# Design review: a minibinder against a transcriptional repressor

The starting design is a 70-residue helical minibinder that sits against a transcriptional repressor, or possibly one domain of it. Nothing here is measured: all structures and effects on binding are computed.

Target sequence: MDRGTPQPTPTPDPGGSGLPDPVDEAVRRIRAHGERVTIARTAVLRVLADSKAYLTADQIFVEVSRAAPGVHRTTIYRALDALERLGLVVQTRMGQDAAAYQLAAYLLGESDPRLHVVCRACGRVQEVAGDLLDAVARRLAAEYAFRLDPTGVALTGHCDTCTRNPLPTRGRA

Starting binder: PPPWERWMREVDEDGDLDDLEVEMFLINAALFGYQEKVRRRGGLSRRERRDFERLARRFRELFREWMRQR

Predicted complex (target, then binder):
């Protein structure tokens, strides 16, 4: 008789996705890499899981400070770096704005991760369908034995507006 | 001070949380979220109040277990 089933995880998922809480999965992966599950790492994961949006490090720090006021700002930056190195968090550039962060798409149950295109001239960021890179990913796997992680890709170029109306070169910053 | 504030003071910022401590922290963060809703909206729905009370009970259980292991 196998009835000793433990109580459900206390971190509810209000989205009703049917997937495990992304923080629980992230914690399991941190431990699988032999890494520590610290207050700061746990707090960052929770904030990102709840927001569903990309957040800058300062926005993350504000939210973490409300639940864990003893966590210093520099600790948040180190936690983000560690989580990104572990593939749990992705960073994207938003033109001239500060970098923004979110959980990796697989933790959020997204089958089609978003990518970002960034205009080098005006800094505008656009989210586009991740399947735009499918053929590239197949060729990387087949020809170079390389697995592309599309959640970490940001492409740079020039938007239509800036192509048609280039910014002056006289150094307007 | 409340048990969750006492615990937060004693936890090592760089320490490796065990499963009990992760659960305690995540419950604390959820309870804080409900407190923010009360401040912003002036109250909780019936479902939200039930969830808050359930989480508060769970935290107290975990805190007693955490204290016992000390």
């Amino acid at each position: 008789m196998d009835r000793g089933t433990p109580q459900p995880t206390p971190t509810p998922d209000p989205g009703g996705s049917g997937l495990p809480d992304p923080v629980d999965e992230a914690v399991r992966r941190i431990r699988a890499h032999g890494e520590r599950v610290t207050i700061a790492r746990t707090a960052v994961l929770r904030v990102l899981a709840d927001s569903k949006a990309y957040l800058t490090a300062d926005q993350i720090f504000v939210e973490v400070s409300r639940a864990a006021p003893g966590v210093h700002r520099t600790t948040i930056y180190r936690a983000l770096d560690a989580l990104e190195r572990l593939g749990l968090v992705v960073q994207t550039r938003m033109g001239q704005d500060a970098a923004a962060y979110q959980l990796a798409a697989y933790l959020l149950g997204e089958s089609d991760p978003r990518l970002h295109v960034v205009c080098r001239a005006c800094g505008r960021v656009q989210e586009v369908a991740g399947d735009l890179l499918d053929a590239v990913a197949r060729r990387l796997a087949a020809e170079y034995a390389f697995r592309l992680d599309p959640t970490g890709v940001a492409l740079t170029g020039h938007c239509d507006t800036c192509t048609r109306n280039p910014l002056p070169t006289r150094g307007r910053a | 001070p409340p048990p969750w504030e006492r615990w937060m003071r004693e936890v090592d910022e760089d320490g490796d949380l065990d499963d009990l401590e992760v659960e305690m922290f995540l419950i604390n963060a959820a309870l804080f979220g409900y407190q923010e809703k009360v401040r912003r909206r002036g109250g909780l729905s019936r479902r939200e109040r039930r969830d808050f009370e359930r989480l508060a009970r769970r935290f107290r259980e975990l805190f007693r277990e955490w204290m016992r292991q000390r």

Binder Met8 in helix 1 and Val11 in the following loop rest on target Ile39. Further along that loop, Glu13 reaches target Thr75, while Asp14, Asp16 and Leu17 line the target stretch from Arg36 to Ile39. Binder Asp16 and Asp19 form salt bridges with target Arg31. From helix 2, Phe25 and Leu26 cover the surface around target Thr42, and Phe32 meets target Arg66.

## The loop and helix 2 at target Arg31 and Ile39

Step 1 is Leu17Lys. This loop leucine lies against target Val37, Thr38 and Ile39, and its backbone hydrogen-bonds to target Arg31 and Val37. Evaluated for binding against the baseline, meaning the best design so far, the predicted call is strongly unfavorable. The variant cannot be placed reliably on the target. A charged lysine probably suits this largely nonpolar site poorly and may unsettle the backbone pairing.

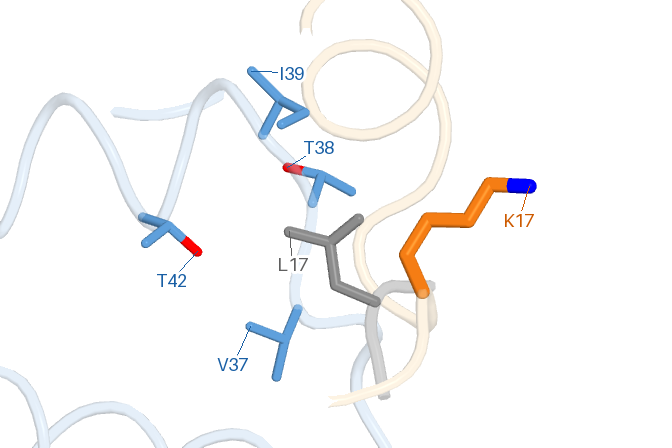
Leu17Lys is laid onto the earlier pose, with the old side chain gray, the new one orange, and target Val37, Thr38, Ile39 and Thr42 blue. The close-ups each come from a single predicted structure, whose polar contacts are dashed; the text goes by what most predictions agree on, which may be fewer bonds.

Step 2, Phe25Thr, replaces a helix 2 ring spanning target Ile39, Thr42, Ala43 and Ala68. Checked in silico, it looks like a downgrade. Threonine keeps only target Thr42, and binder Asp16 loses its salt bridge, although binder Trp7 and Phe32 gain contacts. A small polar residue may leave this patch poorly covered without enough compensation elsewhere, and threonine also tends to disfavor helices.

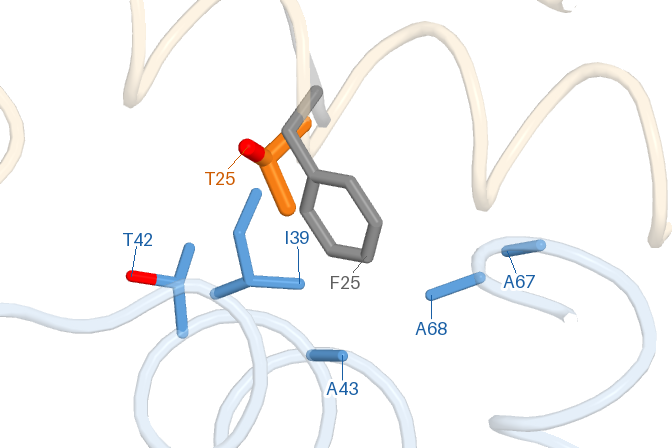
Phe25Thr is shown with target Ile39, Thr42, Ala43, Ala67 and Ala68.

Step 3 is Asp18Ser, at a loop position that grazes target Arg31. What it does, basically, is boost predicted binding, and it joins the baseline. Serine grazes the same arginine, while binder Glu13 gains contact with target His72 and binder Glu23 hydrogen-bonds to target Thr9. The local contacts do not explain the gain, though serine might ease charge crowding between binder Asp16 and Asp19.

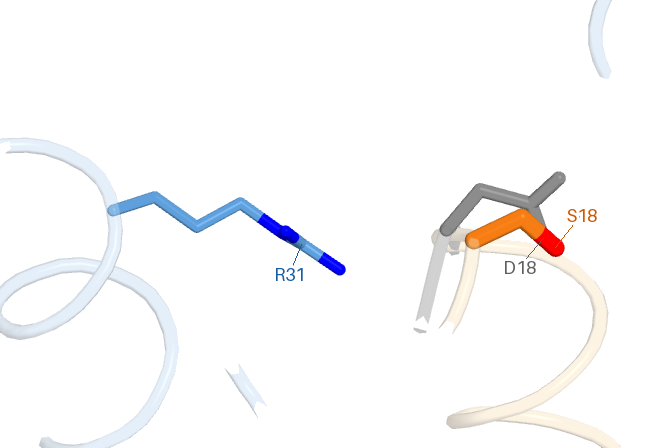
Asp18Ser is shown beside target Arg31.

## Positions along the helices

Step 4, Lys37Val, changes a helix 2 lysine that brushes target Pro14. For this variant, the modelled strength of binding persists, and the baseline stays. Valine has no lasting target contact. Binder Glu23 and Leu26 let go of target Thr9 and Thr11, respectively, suggesting that these contacts near the target's N-terminus contribute little.

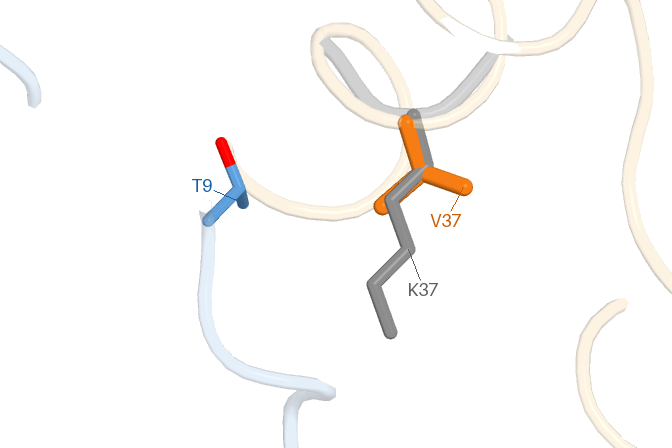
Lys37Val is shown near target Thr9, with the old binder laid onto the new pose.

Step 5 is Arg9His in helix 1, where the arginine just reaches target Gly70. The variant seems, by prediction, to bind about as strongly as the baseline and is not kept. Histidine finds no regular partner, and binder Glu13 loses its hydrogen bonds and packing with target His72, which therefore look dispensable.

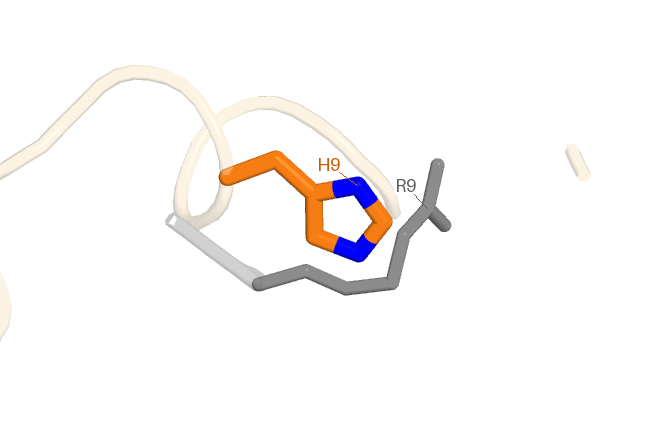
Arg9His is shown with the old binder laid onto the new pose and no target residue close enough to draw.

Step 6, Leu26Phe, alters a helix 2 leucine lying against target Thr11, Val23, Thr42 and Arg46. The computed call on binding is unfavorable. The ring keeps all but Thr11, yet the pose shifts: binder Ala29 and Phe32 pick up target Ala67 and Pro69, while binder Glu13 leaves target His72. The site may be unable to fit a ring without displacing the binder.

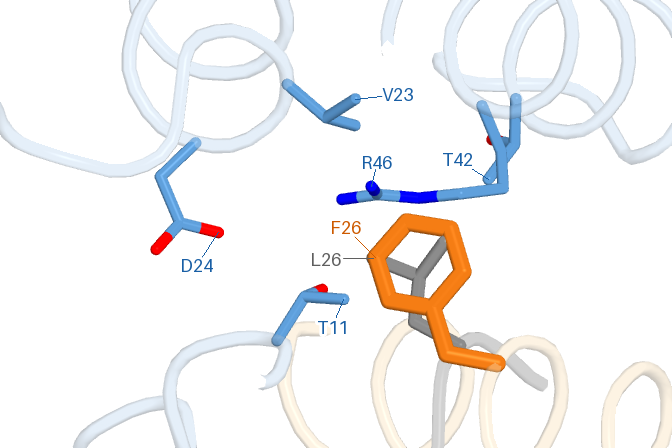
Leu26Phe is shown among target Thr11, Val23, Asp24, Thr42 and Arg46.

Step 7 is Leu55Phe in helix 3, where the leucine rests on target Pro12. In silico it looks like a wash, so leucine stays. Phenylalanine makes no persistent contact, and binder Glu23 loses its hydrogen bond to target Thr9. Again, the target's N-terminal stretch appears to matter little.

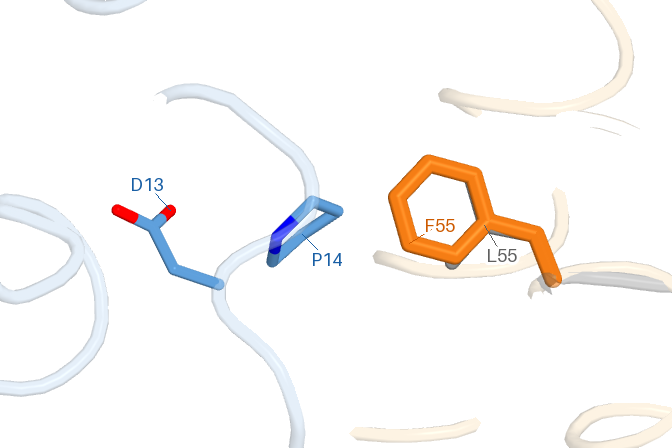
Leu55Phe is shown near target Asp13 and Pro14, with the old binder laid onto the new pose.

Step 8, Asp19Gln, replaces the helix 2 aspartate that pairs with target Arg31. Basically, it leaves predicted binding as it was and is not carried forward. Glutamine only skims target Pro8, Val27 and Arg31. The salt bridge may be expendable because binder Asp16 engages the same arginine.

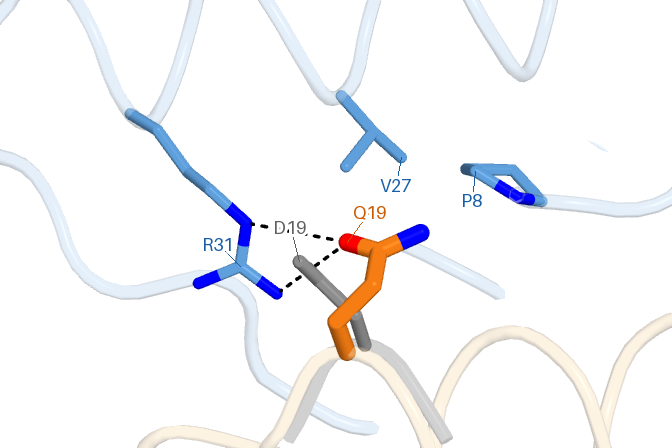
Asp19Gln is shown with target Pro8, Val27 and Arg31.

## The loop and the face of helix 2

Step 9 is Gly15Gln + Phe32Val. The loop glycine lightly touches target Arg36 through Ile39, and the helix 2 phenylalanine has no stable contact in the current baseline. For this variant, the predicted strength of binding grows greatly, and both replacements enter the baseline.

Binder Val32 settles against target Arg66 and Ala67, while Gln15 remains at the margin. Binder Asn28 gains a hydrogen bond to the backbone of target Ala67, and binder Met8 and Leu17 gain packing with target Ala68 and Val37, respectively. Binder Glu13 loses contacts with target His72. The compact valine may let helix 2 seat more closely, but the gain cannot be assigned to either replacement alone.

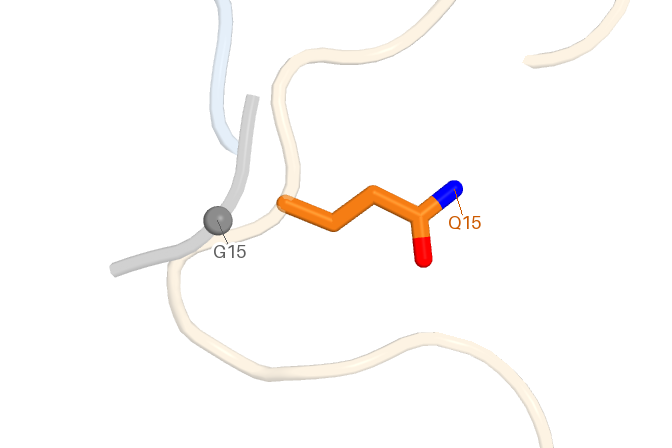
Gly15Gln is shown with no target residue close enough to draw.

Step 10 is Glu13Gly + Arg41Glu. The loop glutamate touches and hydrogen-bonds to target Thr75, while the helix 2 arginine has no regular target partner. It seems that the modelled variant binds about as strongly as the baseline, which stands. Gly13 only brushes target Thr38 and Ile39, and Glu41 remains unengaged, so the bond to target Thr75 probably adds little.

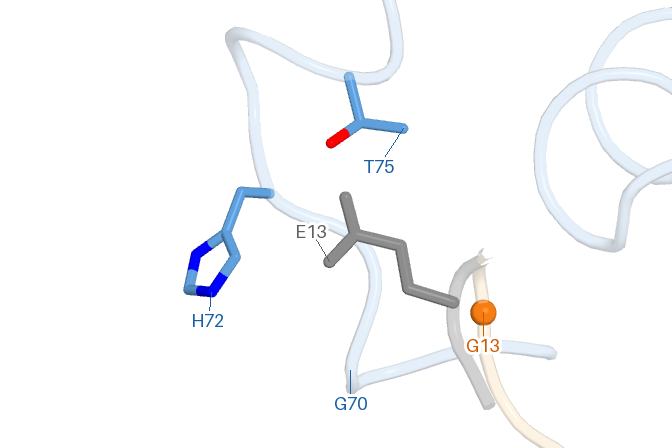
Glu13Gly is shown with target Gly70, His72 and Thr75.

Step 11, Phe25Ala + Glu36Asp, lies within helix 2. The ring covers target Ile39, Thr42, Ala43, Ala67 and Ala68, and the glutamate just reaches target Arg66. Evaluated for binding, the pair draws a neutral prediction and is not kept. Ala25 scarcely meets target Ile39 and Thr42, but Asp36 forms a salt bridge with target Arg66, and binder Glu13 bonds to the backbone of target His72. These gains may offset the lost ring, or alanine may suit the helix better than threonine does.

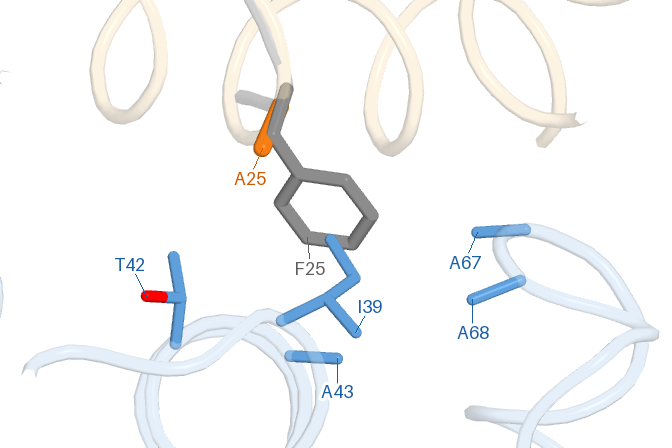
Phe25Ala is shown with target Ile39, Thr42, Ala43, Ala67 and Ala68.

Step 12 is Ser18Arg + Leu26Met. The loop serine grazes target Arg31, and the leucine sits against target Val23, Thr42 and Arg46. Checked computationally, the pair looks like a downgrade. Both new residues keep the same partners, so the contacts offer no explanation. Repulsion between binder Arg18 and target Arg31, or methionine's greater flexibility, could be responsible.

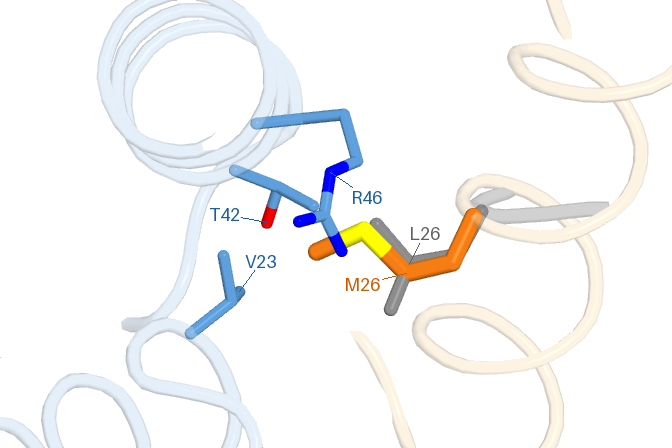
Leu26Met is shown with target Val23, Thr42 and Arg46.

Step 13, Glu13Thr + Gln15Leu, changes the loop glutamate bonded to target Thr75 and the glutamine skimming target Val37 through Ile39. What the pair does is leave expected binding as it was, and the baseline is unchanged. Thr13 leans on target Ile39, while Leu15 only brushes target Arg36 through Thr38. Neither position appears to demand its baseline side chain.

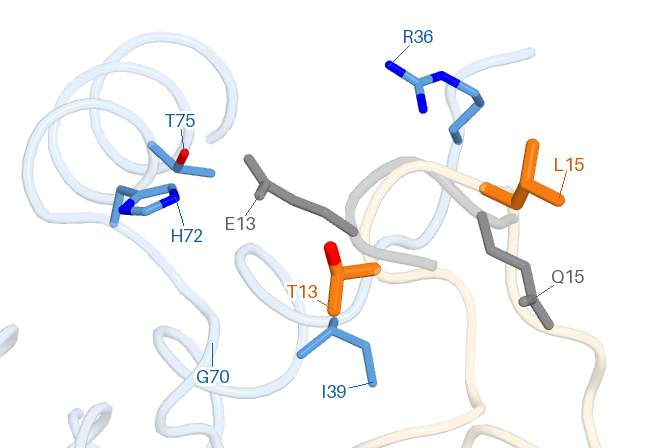
Glu13Thr + Gln15Leu is shown with target Arg36, Ile39, Gly70, His72 and Thr75.

## Around target Ala67, Thr75 and Ile39

Step 14 is Val32Asn, at the helix 2 valine resting on target Arg66 and Ala67. The computed strength of binding shrinks sharply. Asparagine hardly touches either residue, although binder Ala29 gains contact with target Ala67. Since the two side chains are similar in size, the likely need is a nonpolar surface against the alanine and the arginine's hydrocarbon stem.

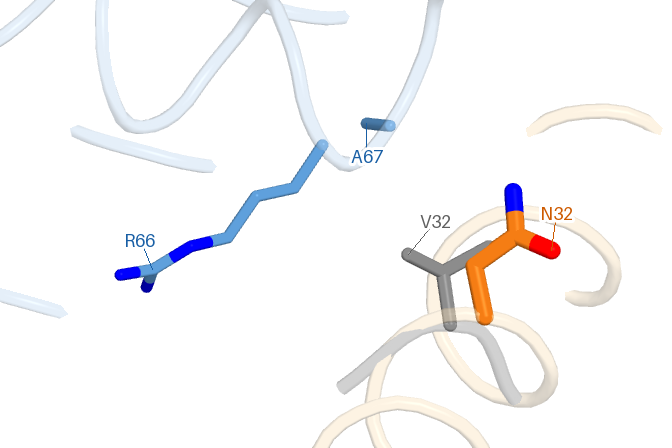
Val32Asn is shown beside target Arg66 and Ala67.

Step 15 makes Glu13Gly alone, replacing the loop's partner for target Thr75. The variant seems to bind about as strongly as the baseline in the prediction and is not adopted. Glycine again just grazes target Thr38 and Ile39. The lost hydrogen bond looks unnecessary even without Arg41Glu, perhaps because water can take its place.

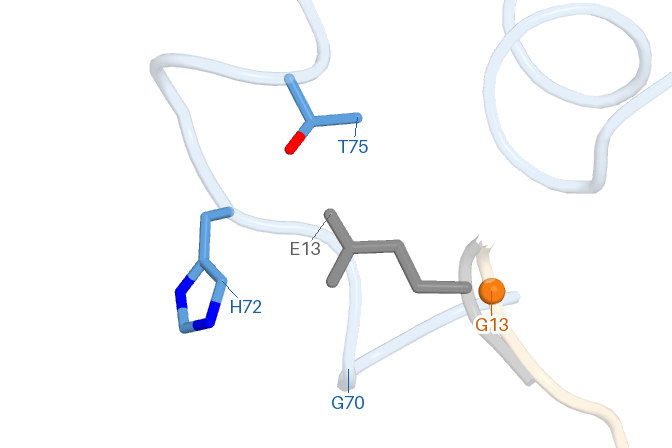
Glu13Gly is shown near target Gly70, His72 and Thr75.

Step 16 is Val11Glu + Ala29Leu. The loop valine lies on target Ile39, and the helix 2 alanine lightly meets target Ala67. The predicted call on binding is strongly unfavorable. Glu11 holds no target contact, while Leu29 reaches target Ala43, Arg46 and Ala67. Binder Met8 trades target Ile39 for Pro69, with binder Trp7 picking up the isoleucine, and binder Phe25 and Asn28 lose their hold on target Ala67. Charge beside a nonpolar patch, extra bulk under helix 2, or both may be the cause.

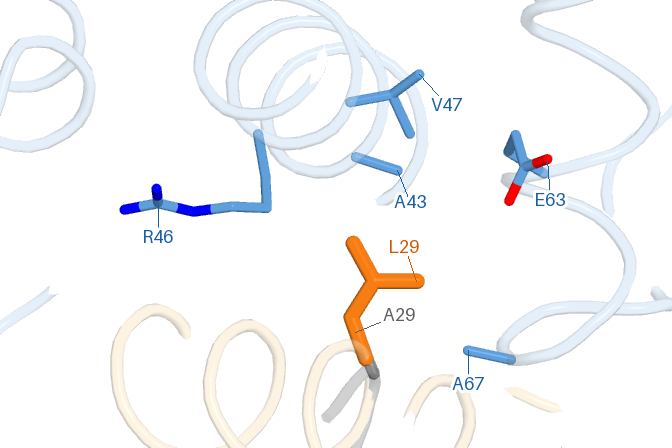
Ala29Leu is shown among target Ala43, Arg46, Val47, Glu63 and Ala67.

## The interface as a whole

The best design is Gly15Gln + Asp18Ser + Phe32Val, from step 9. It is predicted to bind far better than the start, with a confidently modelled interface.

Final binder: PPPWERWMREVDEDQDLSDLEVEMFLINAALVGYQEKVRRRGGLSRRERRDFERLARRFRELFREWMRQR

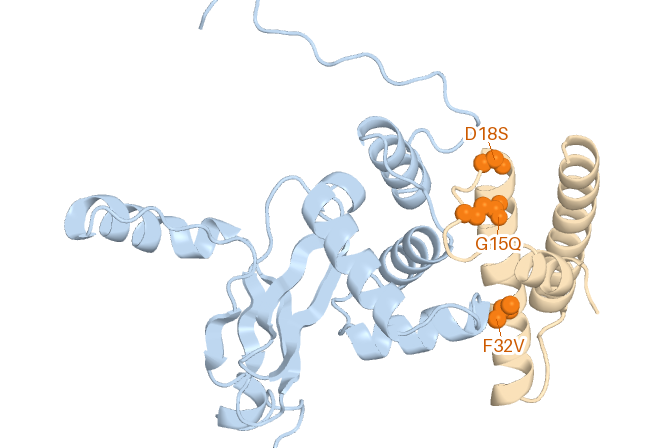
The final complex shows the target in pale blue and the binder in pale orange, with side chains that differ from the start as orange spheres.

The predictions favor a binder loop that pairs its backbone with target Val37, holds leucine at 17 and keeps Asp16 by target Arg31, although Asp16 itself is untested. Serine is preferred to aspartate at 18. On helix 2, they favor leucine at 26 against target Val23, Thr42 and Arg46, and a compact nonpolar valine at 32 against target Arg66 and Ala67. Phenylalanine at 25 fares better than threonine, though alanine is tolerated alongside Asp36. Binder positions 9, 13, 19, 37, 41 and 55 accept the replacements tried, and 15 accepts leucine alongside Thr13.

The predictions argue against lysine at 17, threonine at 25, phenylalanine at 26 and asparagine at 32. They also disfavor Ser18Arg + Leu26Met and Val11Glu + Ala29Leu as pairs, so the cautious choice is to keep binder position 11 nonpolar and position 29 small.